Client: What is the target, and where does the binder sit?

Consultant: It is a phosphoribosyltransferase domain-containing protein from Solobacterium, possibly just one domain of it. The site has two hydrophobic patches, one edged by acidic residues, the other by basic ones.

Client: Here is the target: MCGLEKGDGDIIDILENDDPLCHTCRSSLKHVRFRMKFHGYKLYASYVYDDAFAKILVQYKECFDEALKTVFLYPFRWWFMIRFFGYTVCYLPSSKEKIAKRGFHHLEKMFSSLSLRQADLFEKVNDFDQKNRSVEERMRMADNIALKKDCVVPKKVLLVDDTITTGASLLGALRCLKDYDCKIVIYVVSVNHLWLKKPKIFEK

And the starting 82-residue minibinder: MSEIVRRLLDKLRRYIDQFRQMLDEVIKAIRRRVEEARPGDGEEFEAFMEHILRLADYFIERIERVLRVLRREAIKDIRRRQ

The predicted pose of the binder on its target:
Amino acid sequence: MCGLEKGDGDIIDILENDDPLCHTCRSSLKHVRFRMKFHGYKLYASYVYDDAFAKILVQYKECFDEALKTVFLYPFRWWFMIRFFGYTVCYLPSSKEKIAKRGFHHLEKMFSSLSLRQADLFEKVNDFDQKNRSVEERMRMADNIALKKDCVVPKKVLLVDDTITTGASLLGALRCLKDYDCKIVIYVVSVNHLWLKKPKIFEK
Amino acid sequence: MSEIVRRLLDKLRRYIDQFRQMLDEVIKAIRRRVEEARPGDGEEFEAFMEHILRLADYFIERIERVLRVLRREAIKDIRRRQ
């Protein structure tokens, strides 16, 4: 006598929340439509970097909680797939990320739900190479980023990182791409209050 | 009205809001691509439009599914009032 439960399966499927965060946790994240020019490139961001955001980001990055891989991009998924159709997501290397430890990068996993092409173009220059350089050279090495040997640079690059602080990592990646004929747009998941106070708006 | 019917109506509202959001982005993207088009971009634009049509089909299918279940559950709710 189980006939009363057969219809409930489709109701449950329809009513299931596709958002990996509960309503309360989702409501604690501050969404923005942040837009600016960063050294001549369009830069977009979706969140305010505050204590609530940082807590969830740290949980995702440090605990490898796969249930959280879609948390950040879920509300903006249509924008991404429409705005950046034909772009390749190129994520910055993480100094704290041990790719060999898990076989993946946290930004790679975050963007995997969007059905966008991805490419792993960048690597960090180690600290030993920095120490063997002059003071003048060290001042210019704040970016510490180079292209991987034999990589193929896409014609349309969506350069991604989880936040912007000084912008040094982004500048390093842009410098690596400067000699290539490619269109570049930047996306960071969050920006702090100092960046939000800057009056930076571009058309569209 | 039953709780199930109310929640299905709320879900339908959320799909409609998401579809509106998607269409707003489509309008912006078409405008951008047309303004930036170069000779020979026709194939890329056609691929983009096919992508958009697949996204629209996704929403139509989901809205239709909710309406079918909503019809069934609302009829049950109405019949229980006898």
């Amino acid at each position: 006598m189980c006939g009363l439960e057969k219809g409930d399966g489709d109701i449950i499927d329809i009513l299931e929340n596709d958002d990996p965060l509960c309503h309360t946790c989702r409501s604690s994240l501050k969404h923005v439509r942040f837009r600016m020019k960063f050294h001549g490139y369009k830069l977009y961001a979706s969140y305010v970097y505050d204590d609530a955001f940082a807590k969830i980001l740290v949980q995702y990055k440090e605990c490898f909680d796969e249930a959280l891989k879609t948390v950040f991009l879920y509300p903006f998924r249509w924008w991404f797939m429409i705005r950046f159709f034909g772009y390749t997501v190129c994520y910055l290397p993480s100094s704290k990320e041990k790719i060999a430890k898990r076989g993946f990068h946290h930004l790679e996993k975050m963007f995997s739900s969007l059905s966008l092409r991805q490419a792993d173009l960048f690597e960090k220059v180690n600290d030993f190479d920095q120490k063997n350089r002059s003071v003048e050279e060290r001042m210019r090495m704040a970016d510490n980023i180079a292209l991987k040997k034999d990589c193929v640079v896409p014609k349309k690059v969506l350069l991604v990182d989880d936040t912007i602080t000084t912008g040094a990592s982004l500048l390093g990646a842009l410098r690596c791409l400067k000699d290539y004929d490619c269109k570049i747009v930047i996306y960071v998941v969050s920006v702090n209050h100092l960046w939000l106070k800057k009056p930076k708006i571009f058309e569209k | 009205m039953s709780e199930i019917v109310r929640r299905l109506l709320d879900k339908l509202r959320r799909y409609i809001d998401q579809f509106r959001q998607m269409l707003d982005e489509v309008i912006k993207a078409i405008r951008r691509r047309v303004e930036e088009a170069r000779p020979g971009d026709g194939e890329e634009f056609e691929a983009f439009m096919e992508h958009i049509l697949r996204l629209a089909d996704y929403f139509i299918e989901r809205i239709e599914r909710v309406l079918r279940v909503l019809r069934r559950e609302a009829i049950k709710d109405i019949r229980r009032r006898q």

Consultant: Two binder helices meet the site. Every structure and binding effect here comes from computation, not experiment. Each mutant is compared with the parent, the best design so far.

Client: Binder Leu8, in the first helix, rests against target Leu15. Any binding benefit from Leu8Ile?

Consultant: No predicted benefit, no harm. Isoleucine only grazes Leu15, so close packing there seems dispensable. Leu8 stays.

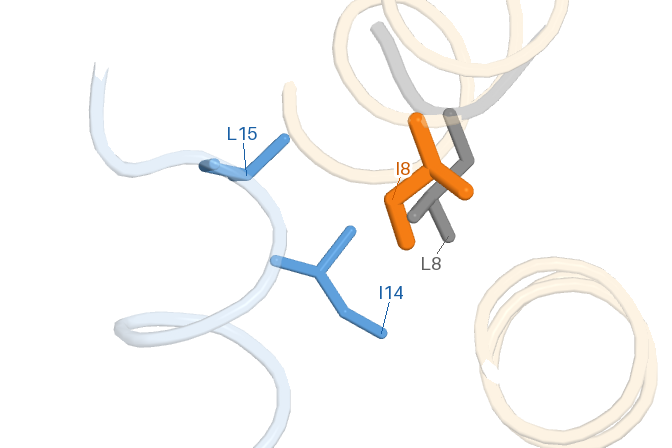
Leu8Ile near target Ile14 and Leu15, with the old side chain gray, the new one orange and target residues blue. Each close-up shows one of several predicted models, with close polar atoms joined by dashes; only those that persist from model to model count as bonds in the text.

Client: Farther along, Ala29 just brushes target Ile82. Does Ala29Tyr undermine what the parent does well?

Consultant: Yes, predicted binding falls sharply, so the change is dropped. The ring may be too bulky, but there is no reliable structure to confirm that.

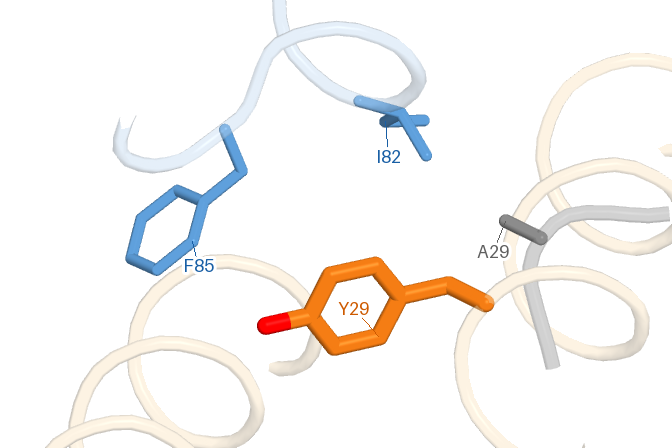
Ala29Tyr with target Ile82 and Phe85.

Client: Phe59, in the binder's second helix, lies against target Trp78. True or false: with Phe59Tyr, it no longer binds as well as the parent.

Consultant: True, it is predicted to bind less well. Tyrosine keeps the packing and hydrogen-bonds to Trp78, but binder Gln18 loses its hydrogen bond to target Arg77. The extra hydroxyl may crowd this area.

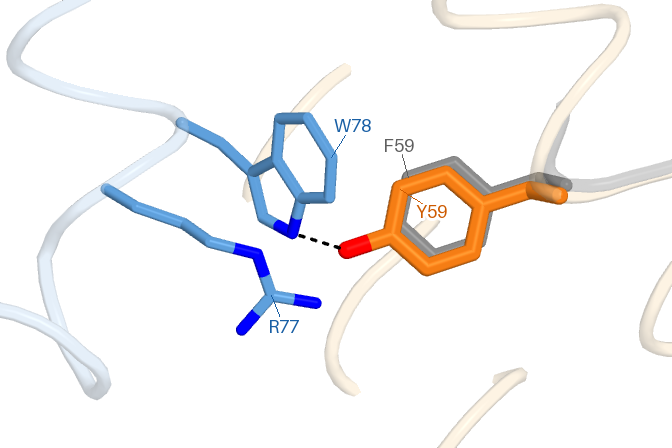
Phe59Tyr beside target Arg77 and Trp78.

Client: Late in that helix, Arg72 forms a salt bridge with target Asp10. Does Arg72Asp help or hurt?

Consultant: Neither, as modelled. Aspartate makes no lasting contact, but binder Arg65 now pairs with target Asp10, perhaps compensating.

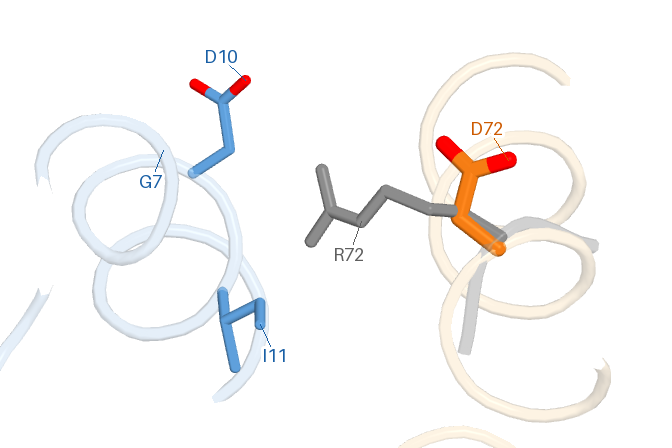
Arg72Asp with target Gly7, Asp10 and Ile11.

Client: Glu36, late in the binder's first helix, skims target Lys183. Any benefit from Glu36Asn?

Consultant: No gain or loss is expected. Asparagine stays clear of the target, and binder Arg32 stops packing against target Arg83. Both contacts appear marginal.

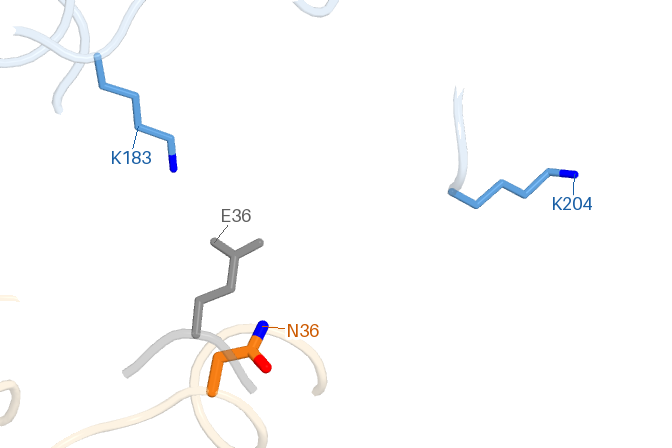
Glu36Asn with target Lys183 and Lys204.

Client: Lys11, in the same helix, leans on target Ile14 and hydrogen-bonds to the target backbone at Ile14 and Glu16. Does Lys11His undermine the parent?

Consultant: No, it keeps pace in the predictions. Histidine gives up those bonds but packs against target Ile14 and Asp18, and binder Arg14 gains a salt bridge to that aspartate. The trade seems even, and Lys11 stays.

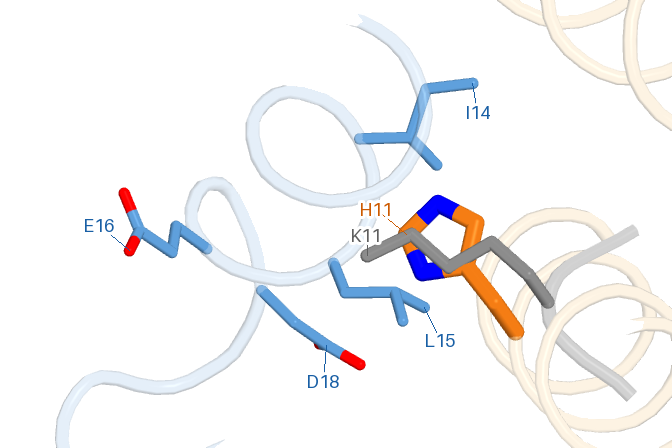
Lys11His among target Ile14, Leu15, Glu16 and Asp18.

Client: Binder Phe48, in the second helix, covers target Ile82 and Phe85. True or false: Phe48Gln weakens binding.

Consultant: True, computed binding is weaker. How this mutant sits is uncertain, but a polar amide is probably a poor substitute for a ring against two hydrophobic residues.

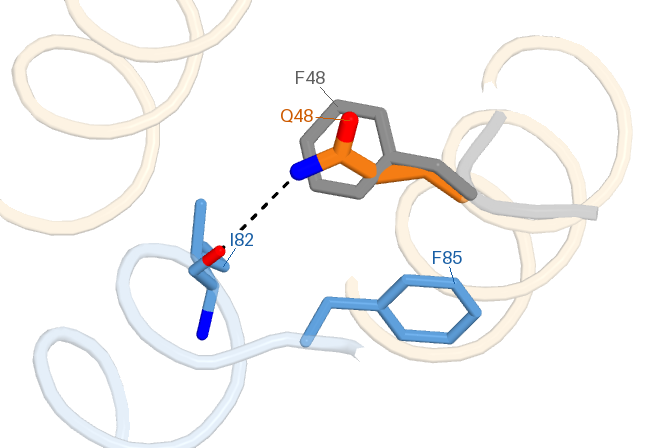
Phe48Gln with target Ile82 and Phe85.

Client: Tyr58, on that helix, touches target Trp78. Does Tyr58Glu help or hurt?

Consultant: Neither, by prediction. Glutamate loses the contact, but several other binder residues surround the tryptophan, which may make this ring expendable.

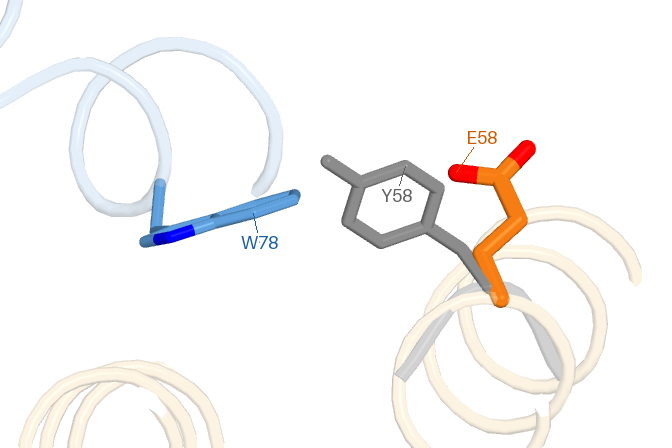
Tyr58Glu beside target Trp78.

Client: Binder Glu35, late in the first helix, has no regular partner on the target. Any benefit from Glu35Pro?

Consultant: None predicted, and no harm. Proline finds no partner either. It usually disrupts helices, but may be tolerated this near the end. The starting design remains the parent.

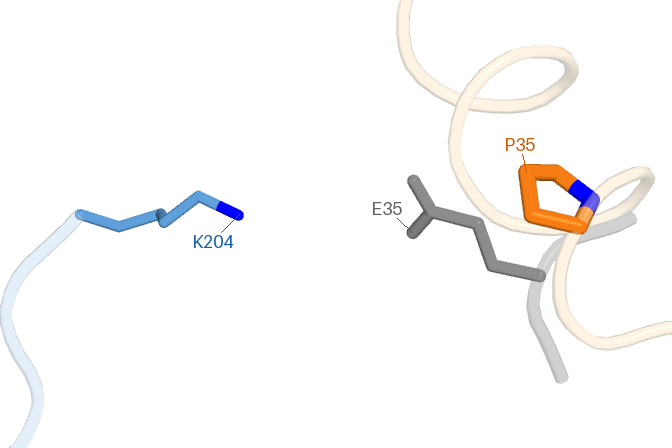
Glu35Pro with target Lys204.

Client: Back to binder Phe59, against target Trp78. Does Phe59Asn undermine the parent's interface?

Consultant: No, it builds on it, with better predicted binding, and becomes the parent. Asparagine still touches Trp78, and binder Val66 meets target Ile14, though that also happens in mutants that bring no gain. Given the tyrosine result, a smaller side chain may fit better here.

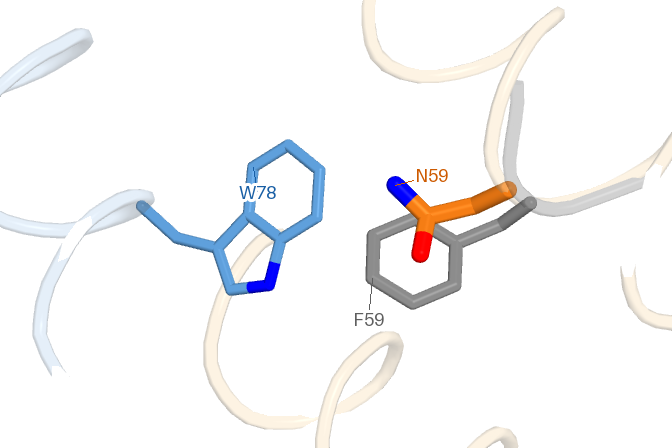
Phe59Asn beside target Trp78.

Client: Binder Ala29 has only that glancing contact with target Ile82. True or false: with Ala29Glu, the binder falls behind the parent.

Consultant: False; it is predicted to bind better, and the change is kept. Glutamate packs against target Ile82 and Arg83. Unlike tyrosine's rigid ring, its flexible chain may reach them without crowding. Its charge plausibly suits this basic edge, although no salt bridge appears.

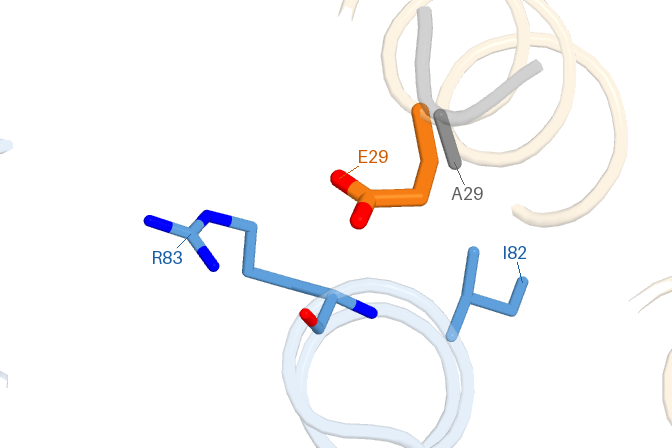
Ala29Glu with target Ile82 and Arg83.

Client: Gln18, midway along the binder's first helix, hydrogen-bonds to target Arg77. Does Gln18Asp help or hurt?

Consultant: It helps modelled binding and joins the parent. The aspartate forms a salt bridge with Arg77, and both hydrogen-bonds to and packs against target Trp78. A short carboxylate serving the arginine and the indole NH at once probably explains the gain.

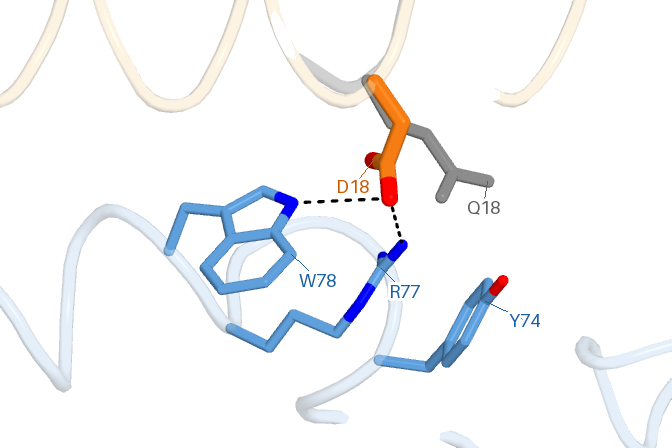
Gln18Asp with target Tyr74, Arg77 and Trp78.

Client: Two turns along, Val26 sits against target Ile82. Any benefit from Val26Ala?

Consultant: No benefit or harm is predicted. Alanine scarcely reaches Ile82, but binder Met22 picks up contact with it, possibly covering the loss. Val26 stays.

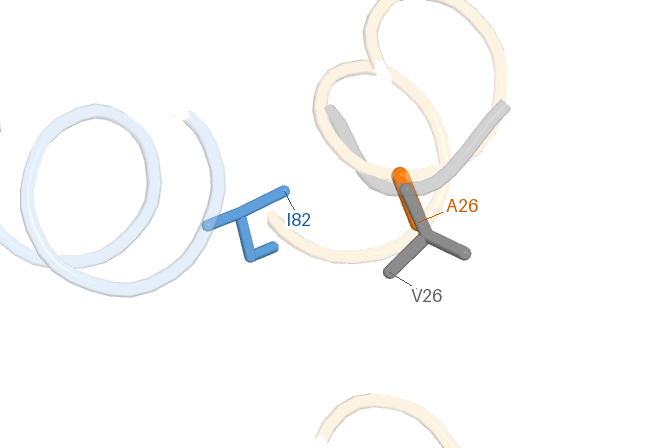
Val26Ala beside target Ile82.

Client: Binder Arg32, also in the first helix, presses on target Arg83, close to its positive charge and that of target Lys42. Does Arg32Val undermine the parent?

Consultant: No, it is expected to keep pace. Valine makes no lasting contact, so lost packing and relieved repulsion may cancel.

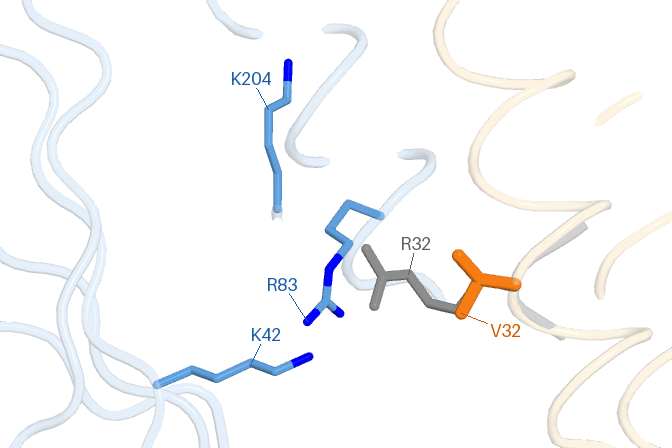
Arg32Val with target Lys42, Arg83 and Lys204.

Client: Met22, in the middle of that helix, rests on target Trp78. True or false: Met22Phe binds less well than the parent.

Consultant: False; predicted binding is about as good. Phenylalanine touches target Trp78 and Ile82, while binder Leu55 loses its contact with that isoleucine. Packing seems merely redistributed, and Met22 stays.

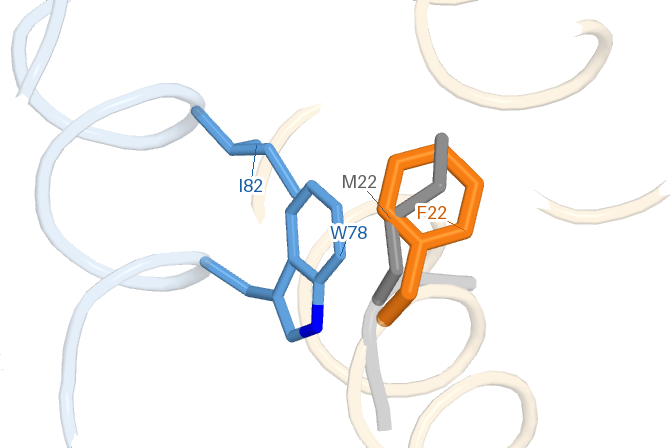
Met22Phe with target Trp78 and Ile82.

Client: Take the same methionine on target Trp78. Does Met22Arg help or hurt?

Consultant: It hurts predicted binding. Arginine still touches Trp78, and binder Glu29 gains a salt bridge to target Arg83. However, binder Asp18 loses its salt bridge to target Arg77 and its hydrogen bond to target Trp78. A positive charge one turn away may draw the aspartate from those partners.

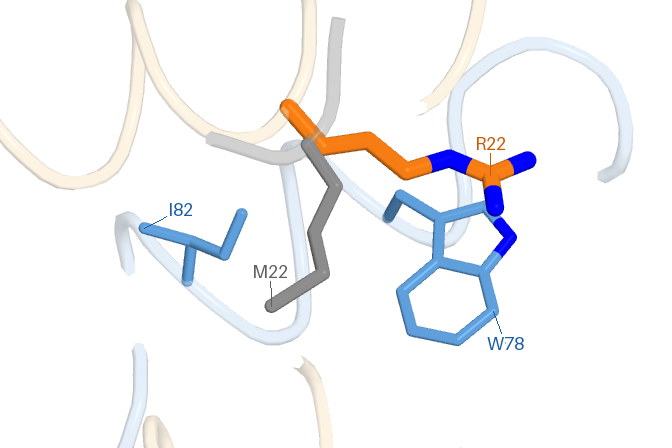
Met22Arg with target Trp78 and Ile82.

Client: Binder Phe48 still spans target Ile82 and Phe85. Any benefit from Phe48Asn?

Consultant: None. It's a predicted liability. Asparagine reaches only target Phe85, which loses its packing with binder Ala47 and its backbone hydrogen bond with binder Arg33. As with glutamine, the likely cause is lost hydrophobic bulk.

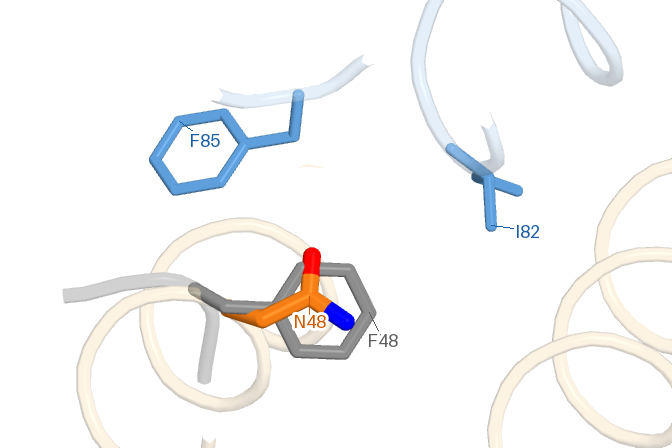
Phe48Asn with target Ile82 and Phe85.

Client: Which design comes out best overall?

Consultant: Phe59Asn/Ala29Glu/Gln18Asp, which is predicted to bind far better than the start and has a confidently modelled interface. Its sequence is: MSEIVRRLLDKLRRYIDDFRQMLDEVIKEIRRRVEEARPGDGEEFEAFMEHILRLADYNIERIERVLRVLRREAIKDIRRRQ

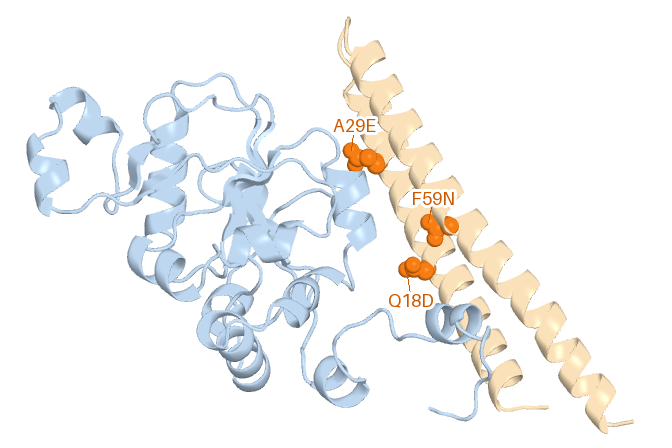
The whole final complex, target pale blue and binder pale orange, with the Phe59Asn/Ala29Glu/Gln18Asp side chains as orange spheres.

Client: So what does this target want from a binder?

Consultant: The predictions favor hydrophobic packing over target Trp78, Ile82 and Phe85, with acidic residues at the basic rim. On the binder, that means phenylalanine at 48 and methionine or phenylalanine at 22. It also means aspartate at 18 for target Arg77 and Trp78, glutamate at 29 beside target Arg83, and a compact asparagine at 59.

At the other patch, binder Lys11 and Arg65 lie against target Ile14 and pair with nearby acids, though the changes tried in that region make little difference. Binder positions 26, 32, 35, 36 and 58 also tolerate their single changes. The predictions disfavor tyrosine at 29 or 59, polar amides at 48, and arginine at 22 beside the binder's Asp18.